The target is a virulence factor domain-containing protein from Chloroflexota, possibly just one domain of it. Its binding site spans strands, helices and a loop, mixing aromatic and charged side chains.

Target sequence: MKVRLMYWKEIPVQVQATKDSETQSLPLDSRFQEAVDAISMMEGSYGSDEYLDAWEWGEYFEMPGELDDVLNSVVDRYNKGMPQNFVAKLRDLHTNGSRTPSAGSIDGWIKSN

Starting minibinder, 73 residues: MFTRKERKEIYRELKKEGVDEGDIYRLLGMLRAYSKENGEFENSSEFKSEKKFLLQQLVEKYPEIAEAVKKLQ

Predicted starting complex, target first:
Amino acid sequence: MKVRLMYWKEIPVQVQATKDSETQSLPLDSRFQEAVDAISMMEGSYGSDEYLDAWEWGEYFEMPGELDDVLNSVVDRYNKGMPQNFVAKLRDLHTNGSRTPSAGSIDGWIKSN
Amino acid sequence: MFTRKERKEIYRELKKEGVDEGDIYRLLGMLRAYSKENGEFENSSEFKSEKKFLLQQLVEKYPEIAEAVKKLQ
């Protein structure tokens, strides 16, 4: 089946999986939506067309198994693996001009323990 | 296609119902991303399914909006 995440710029918020024309979604932990609020306010895009235009899909990747198992597995990976301080890291990158505000750019921060 | 007119209508209805503006913007942004990629005529059933999912998440947070949400689907 094919899987992807919905991002606001580089921040993931939701997982979607599609198997045999059946599509289901699950949200990530609320801390990801809270991150979108914090970063959008910091950069000044909150409530603007830039904010709305920044929601984008990441690339599809393939996974075997059943929809609910795959959804929970990917959600768990992001919820548990994204550093607890990832918002602070984004603020620092923004301040020093090193931020890459595009889907998937911080997925490499996810710890695979 | 998920138009600017439709987005403004959803915003107006949910704001009237007392939904937080941040929750409204998040809903509209996600639906816009779905519409841009899939197009209304390519994958309208997936768009409708995701719209239903996102609106039901709002109803979980704001149970009182359940009737208004039915009108938006």
């Amino acid at each position: 089946m094919k899987v992807r995440l919905m991002y606001w710029k580089e921040i993931p918020v939701q997982v979607q999986a599609t198997k045999d024309s059946e599509t289901q979604s699950l949200p990530l932990d609320s801390r990801f939506q809270e991150a979108v609020d914090a970063i959008s306010m910091m950069e000044g895009s909150y409530g603007s067309d830039e904010y709305l235009d920044a929601w984008e899909w990441g690339e599809y990747f393939e996974m075997p198994g059943e929809l609910d198992d795959v959804l929970n597995s990917v959600v768990d990976r992001y919820n548990k693996g994204m550093p607890q301080n990832f918002v602070a890291k984004l603020r620092d990158l923004h301040t020093n001009g090193s931020r890459t505000p595009s889907a998937g750019s911080i997925d490499g921060w996810i710890k695979s323990n | 296609m998920f138009t600017r007119k439709e987005r403004k209508e959803i915003y107006r209805e949910l704001k009237k119902e007392g939904v937080d503006e941040g929750d409204i913007y998040r809903l509209l942004g996600m639906l816009r991303a779905y519409s841009k990629e899939n197009g209304e005529f390519e994958n309208s059933s997936e768009f409708k399914s995701e719209k239903k999912f996102l609106l039901q998440q709002l109803v979980e947070k704001y149970p009182e909006i359940a009737e208004a949400v039915k009108k938006l689907q």

All structures and binding effects here come from computation, not measurement.

## Variant 1: E21M + E37D

In binder helix 2, Glu21 grazes target Tyr46, while Glu37 salt-bridges target Arg4 and packs and hydrogen-bonds with Trp57. What does E21M + E37D do to affinity?

Result: Nothing meaningful; predicted affinity holds steady, and the starting design stays. Met21 packs against target Tyr46, and the shorter aspartate still reaches Arg4 and Trp57, suggesting that either acid serves.

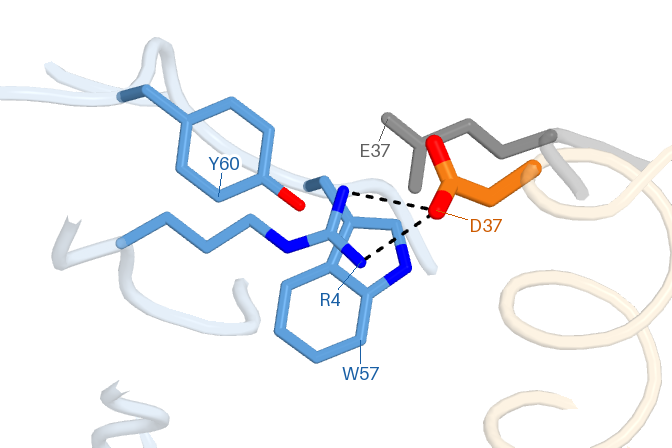
E37D beside target Arg4, Trp57 and Tyr60, with the old side chain gray, the new one orange and target residues blue. Each close-up shows one of several predicted models, with close polar atoms joined by dashes; the text counts only contacts that most of the models share.

## Variant 2: A33D + L54A

Binder Ala33, in helix 2, rests against target Met6 and Trp55; Leu54, in helix 3, brushes target Gln14. Should A33D + L54A go into affinity maturation?

Result: No; it seems to undermine predicted binding, and the binder cannot be placed reliably. Burying a charge against hydrophobic residues may be costly, though L54A could contribute.

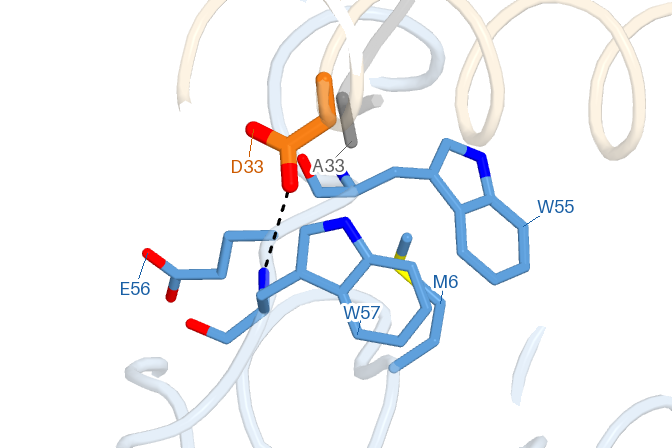
A33D beside target Met6, Trp55, Glu56 and Trp57.

## Variant 3: A33Y + E50T

Binder Ala33 changes again, along with Glu50 in helix 3, which hydrogen-bonds to target Gln14 and Ser25. Which binds more strongly, A33Y + E50T or the running best?

Result: The running best, by prediction. No dependable complex emerges; tyrosine may be too large for alanine's niche, but its effect is not isolated.

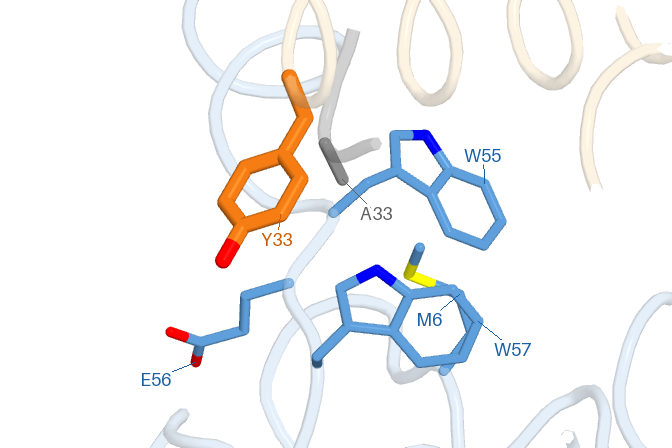
A33Y beside target Met6, Trp55, Glu56 and Trp57.

## Variant 4: Y25L + S49R

Binder Tyr25, in helix 2, lies against target Tyr46, Gly47 and Tyr51; Ser49, in binder helix 3, has no steady partner. What does Y25L + S49R do to affinity?

Result: It raises predicted affinity greatly and becomes the running best. Leu25 keeps target Tyr46 and Tyr51, while Arg49 just reaches target Thr23. Compact leucine may fit the aromatic rings better, and arginine may complement an overall acidic target.

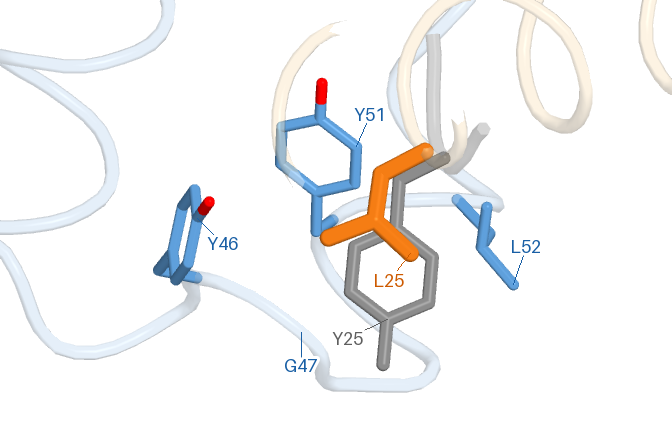
Y25L beside target Tyr46, Gly47, Tyr51 and Leu52.

## Variant 5: R32K + R49T

Binder Arg32, in helix 2, salt-bridges target Asp53, and Arg49 skims target Thr23. Should R32K + R49T go forward?

Result: No; modelled binding weakens. Lysine preserves the bridge, while threonine has no steady contact. Losing Arg49 may be the cost, although its contact is faint.

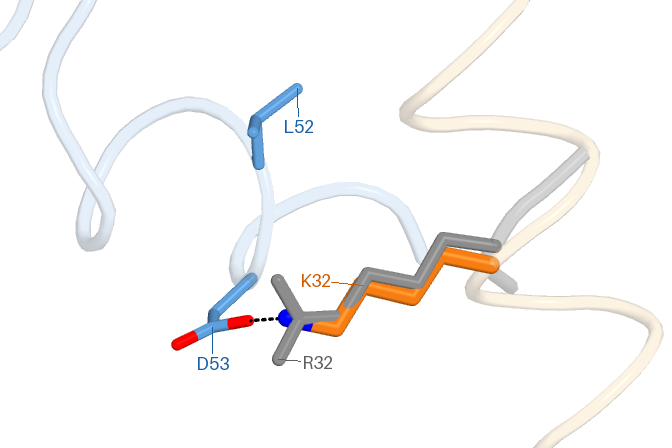
R32K beside target Leu52 and Asp53.

## Variant 6: G22I + R26N

In binder helix 2, Gly22 makes a backbone hydrogen bond to target Tyr46, and Arg26 lies along target Gln33 and Trp55. How does G22I + R26N rank against the running best?

Result: The running best is predicted to bind far more strongly. The variant's placement is uncertain; isoleucine may crowd the interface, and asparagine lacks arginine's reach.

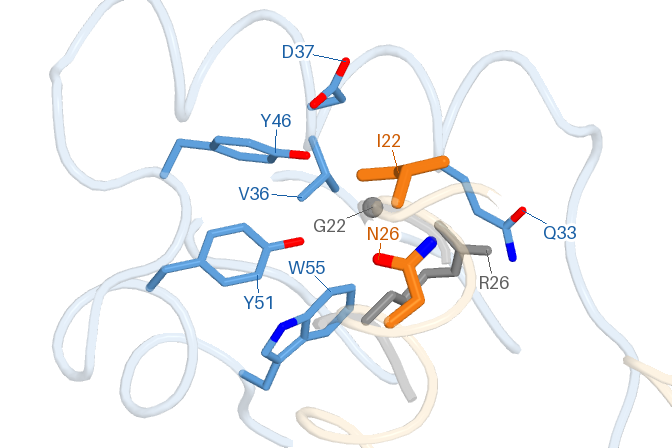
R26N and G22I beside target Gln33, Val36, Asp37, Tyr46, Tyr51 and Trp55.

## Variant 7: E13R + E50Q

Binder Glu13, in helix 1, has no steady target contact; Glu50 hydrogen-bonds to target Gln14 and Ser25. What does E13R + E50Q do to affinity?

Result: It raises predicted affinity, and both substitutions carry forward. Arg13 remains unengaged, Gln50 keeps the bond to target Gln14, and binder Arg26 gains a backbone hydrogen bond to target Tyr51. Shedding negative charge may help against this acidic target.

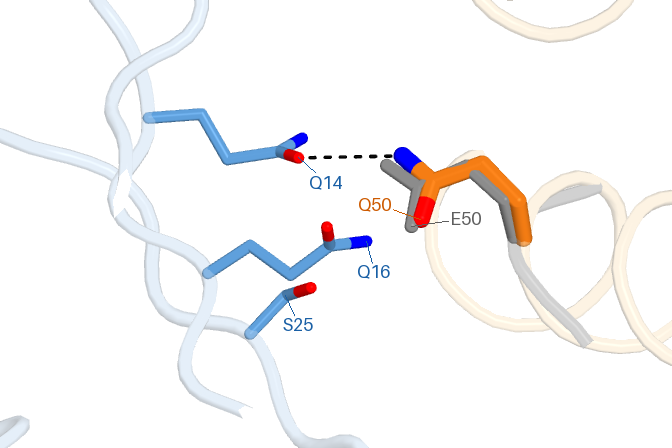
E50Q beside target Gln14, Gln16 and Ser25.

## Variant 8: E37R + Q57V

Binder Glu37 pairs with target Arg4 and leans on Trp57; Gln57, in binder helix 3, touches target Pro27. Does E37R + Q57V belong in the next round?

Result: No; predicted binding drops sharply. Arg37 still meets target Trp57 but puts positive charge beside target Arg4, probably causing repulsion. Val57 also loses the proline contact.

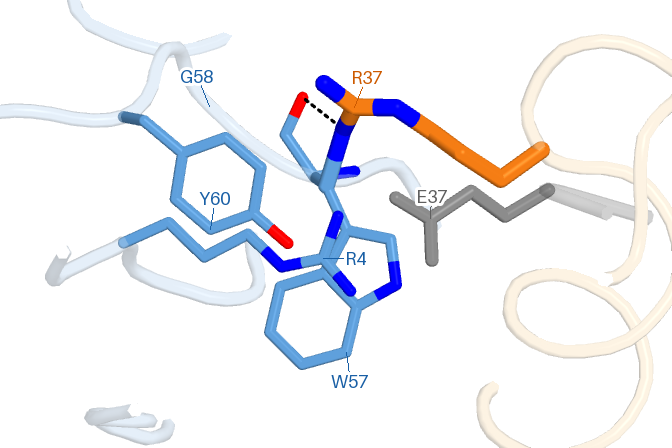
E37R beside target Arg4, Trp57, Gly58 and Tyr60.

## Variant 9: E37M + Q57S

The same binder residues change, again putting contacts with target Arg4, Trp57 and Pro27 in play. Which binds more strongly, E37M + Q57S or the running best?

Result: The running best, by a wide predicted margin. No trustworthy arrangement emerges. Neutral methionine cannot form a salt bridge, which may matter, as may shortening Gln57.

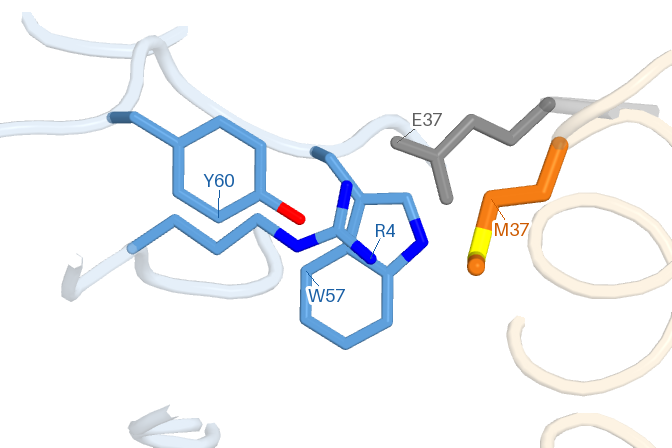
E37M, laid onto the earlier design's pose, beside target Arg4, Trp57 and Tyr60.

## Variant 10: G22W + K36N

In binder helix 2, Gly22 bonds through its backbone to target Tyr46, and Lys36 now only grazes target Asp53. What does G22W + K36N do to affinity?

Result: It lowers predicted affinity greatly. Trp22 contacts target Asp37, Met41, Tyr46 and Tyr51, while Asn36 has no partner. Binder Arg26 and Phe53 lose contacts with target Tyr51 and Pro27, respectively, so the bulky ring may disturb the binder's seating.

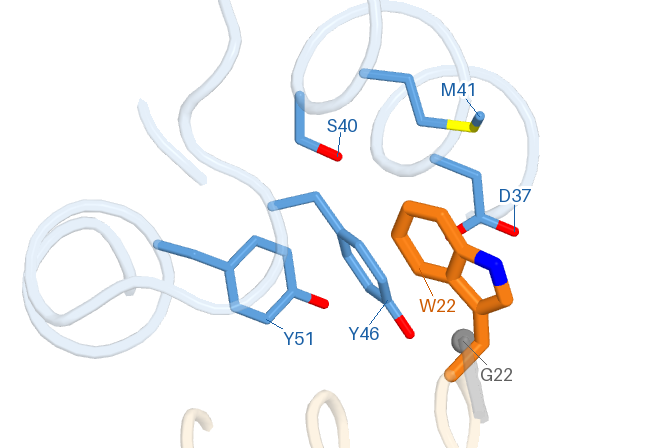
G22W beside target Asp37, Ser40, Met41, Tyr46 and Tyr51.

## Variant 11: R32K + Y34T

In binder helix 2, Arg32 pairs with target Asp53, and Tyr34 rests on target Trp57. Should R32K + Y34T go into affinity maturation?

Result: Yes; it seems to boost predicted binding and becomes the running best. Lys32 keeps the bridge, and Thr34 hydrogen-bonds to target Trp57. New salt bridges join binder Arg4 to target Asp49 and binder Glu46 to target Arg4. The smaller threonine may allow closer seating, though neither substitution is tested alone.

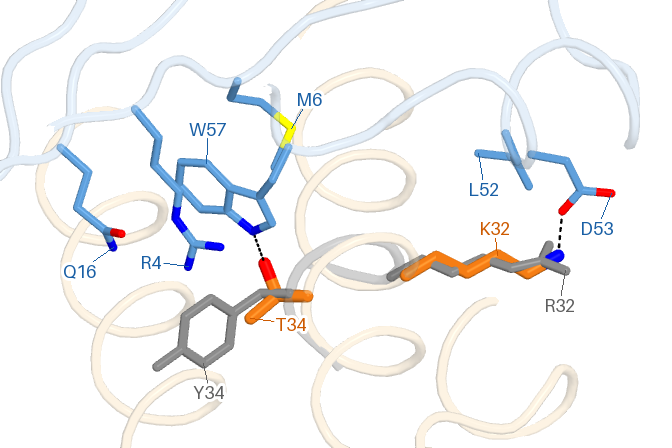
Y34T and R32K beside target Arg4, Met6, Gln16, Leu52, Asp53 and Trp57.

## Variant 12: Q50E + F53Y

In binder helix 3, Gln50 now touches target Trp57, and Phe53 covers target Gln14, Ser25, Leu26 and Pro27. How does Q50E + F53Y rank against the running best?

Result: The running best is expected to bind more strongly. Glu50 adds a hydrogen bond to target Gln14, but Tyr53 loses target Leu26 and Pro27. Its hydroxyl may suit that nonpolar patch poorly, or the restored charge may hurt.

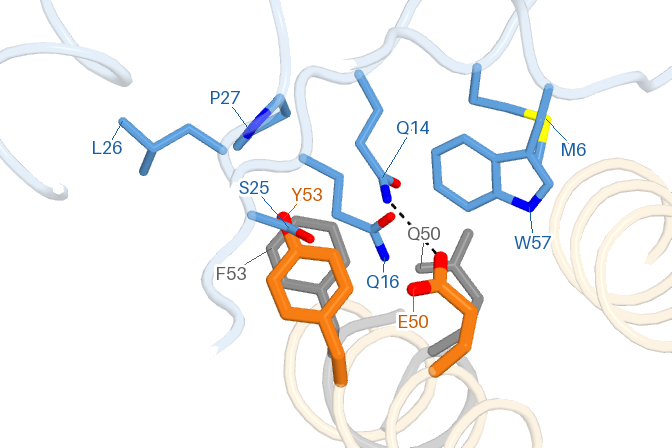
F53Y and Q50E beside target Met6, Gln14, Gln16, Ser25, Leu26, Pro27 and Trp57.

## Variant 13: L25F + E37D

Binder Leu25 meets target Tyr46 and Tyr51; Glu37 engages target Arg4 and Trp57. What does L25F + E37D do to affinity?

Result: Nothing meaningful in the prediction, so the running best stays. Phe25 adds target Gly47, while the aspartate loses steady contact. The effects may cancel, or a nearby negative charge may suffice without a direct bridge.

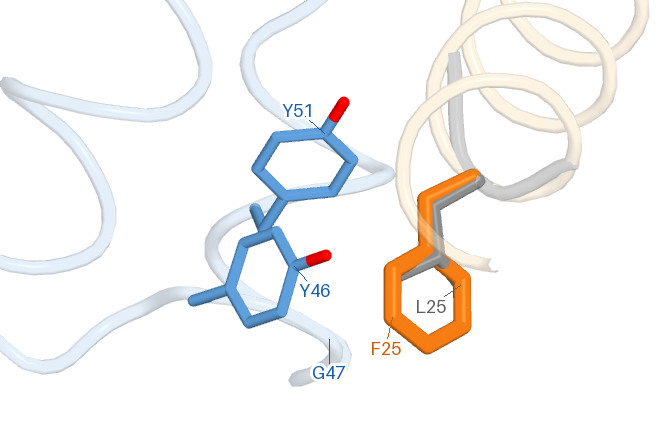
L25F beside target Tyr46, Gly47 and Tyr51.

## Variant 14: E21V + E37I

Binder Glu21 brushes target Tyr46, and Glu37 holds target Arg4 and Trp57. Should E21V + E37I go forward?

Result: No; computed binding is far weaker. Val21 remains peripheral, and Ile37 keeps target Trp57 without the salt bridge, suggesting that hydrophobic packing cannot replace the acid.

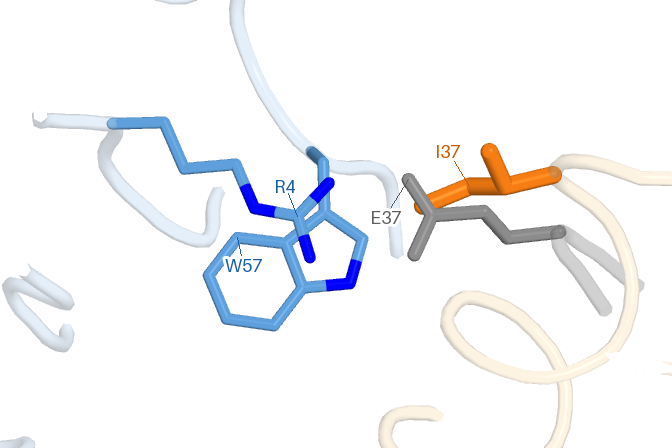
E37I beside target Arg4 and Trp57.

## Variant 15: E37V + F53I

Binder Glu37, the partner of target Arg4, changes with Phe53, which spans target Gln14 and Ser25 through Pro27. Which binds more strongly, E37V + F53I or the running best?

Result: The running best is predicted to be far stronger. Val37 retains only target Trp57, Ile53 shifts to target Thr23, and binder Gly22 loses its backbone bond. Removing both charge and ring may let the binder slip.

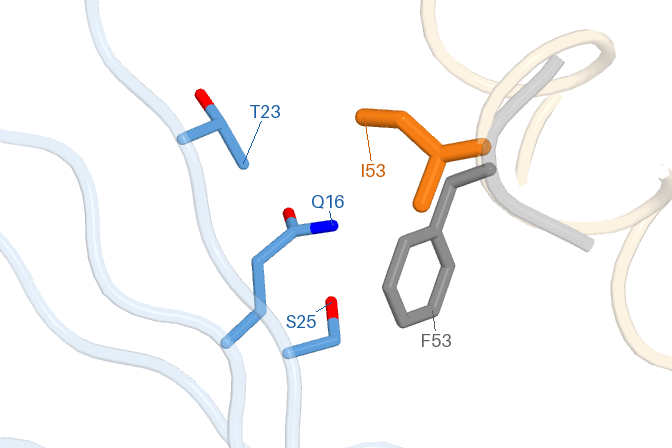
F53I, with the old binder laid onto the new pose, beside target Gln16, Thr23 and Ser25.

## Variant 16: G29A + F53L

Binder Gly29, in helix 2, lightly touches target Leu52 and Trp55; Phe53 sits on the target's strands. What does G29A + F53L do to affinity?

Result: It lowers predicted affinity steeply, leaving the binding geometry unresolved. Even a methyl group may crowd position 29, or leucine may cover the strands less well than a flat ring.

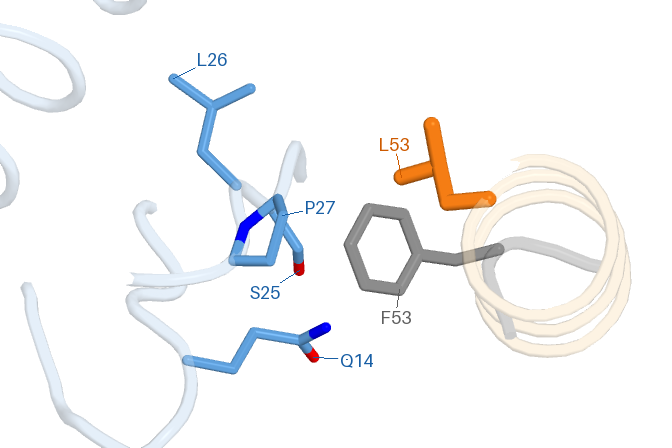
F53L beside target Gln14, Ser25, Leu26 and Pro27.

## Variant 17: L25Y + R49S

Binder Leu25 contacts target Tyr46 and Tyr51, and Arg49 now lies against target Thr23. Does L25Y + R49S belong in the next round?

Result: No; restoring these starting residues weakens predicted binding. Tyr25 trades target Tyr46 for Gly47, and Ser49 only skims target Thr23. This supports variant 4 without separating its substitutions.

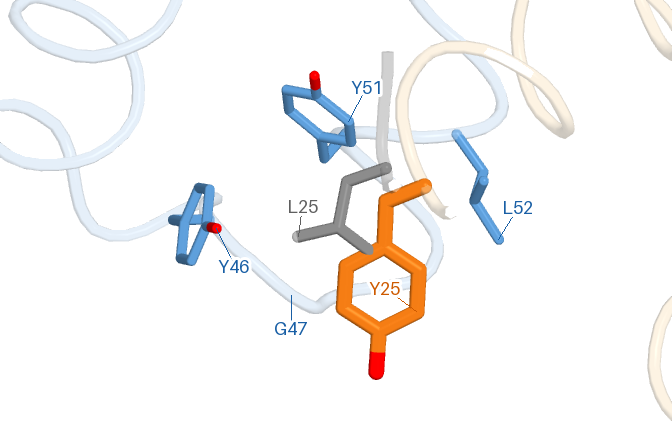
L25Y beside target Tyr46, Gly47, Tyr51 and Leu52.

## Variant 18: M30R + E37R

In binder helix 2, Met30 nestles against target Met6 and Trp55, and Glu37 pairs with target Arg4. How does M30R + E37R rank against the running best?

Result: The running best has far higher predicted affinity. Arg30 keeps methionine's partners, adding target Val13 and a hydrogen bond to Gln33, but Arg37 only grazes target Trp57. Binder Gly22 and Leu25 both lose target Tyr46. Reversing one charge and placing another among hydrophobic residues could each hurt.

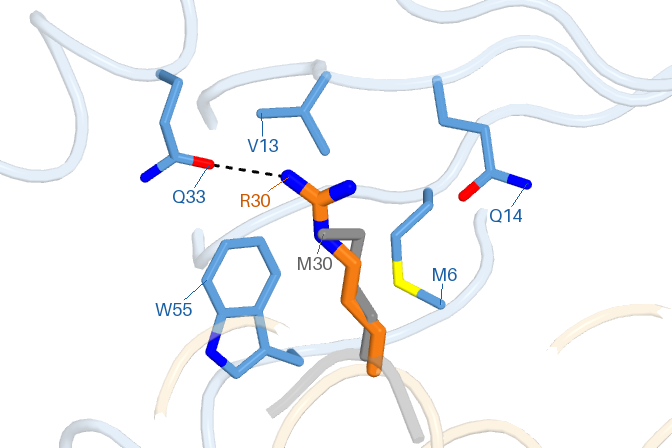
M30R beside target Met6, Val13, Gln14, Gln33 and Trp55.

## What the target wants

The overall best is variant 11, carrying E13R + Y25L + R32K + Y34T + S49R + E50Q and predicted to bind far better than the start.

Final sequence: MFTRKERKEIYRRLKKEGVDEGDILRLLGMLKATSKENGEFENSSEFKRQKKFLLQQLVEKYPEIAEAVKKLQ

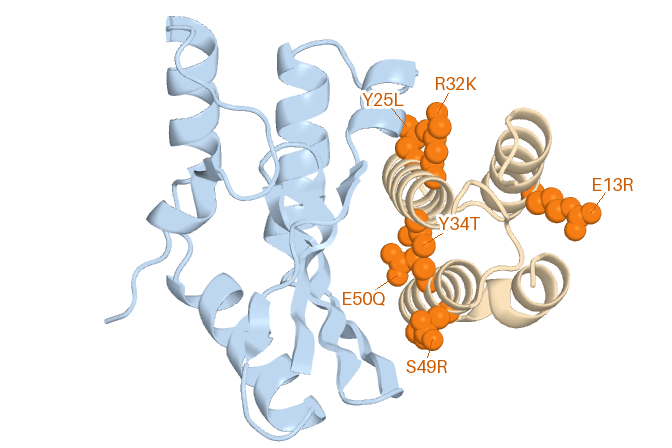
The final complex, target pale blue and binder pale orange, with side chains that differ from the start as orange spheres.

Along binder helix 2, the predictions favor small residues at 22, 29 and 33, leucine or perhaps phenylalanine at 25 against target Tyr46 and Tyr51, and methionine at 30 against target Met6 and Trp55. Polar partners surround this core: binder Arg26 for target Gln33 and Asp37, a positive residue at 32 for target Asp53, threonine at 34 for target Trp57, and an acid at 37 near target Arg4.

In binder helix 3, they favor Phe53 across the target's strands, supported by Glu46, Arg49, Gln50 and Gln57. They disfavor bulk at 22 or 33, charge at 30 or 33, replacing Phe53 and, most consistently, losing the acid at 37. Because the substitutions come in pairs, each single-position preference remains an inference.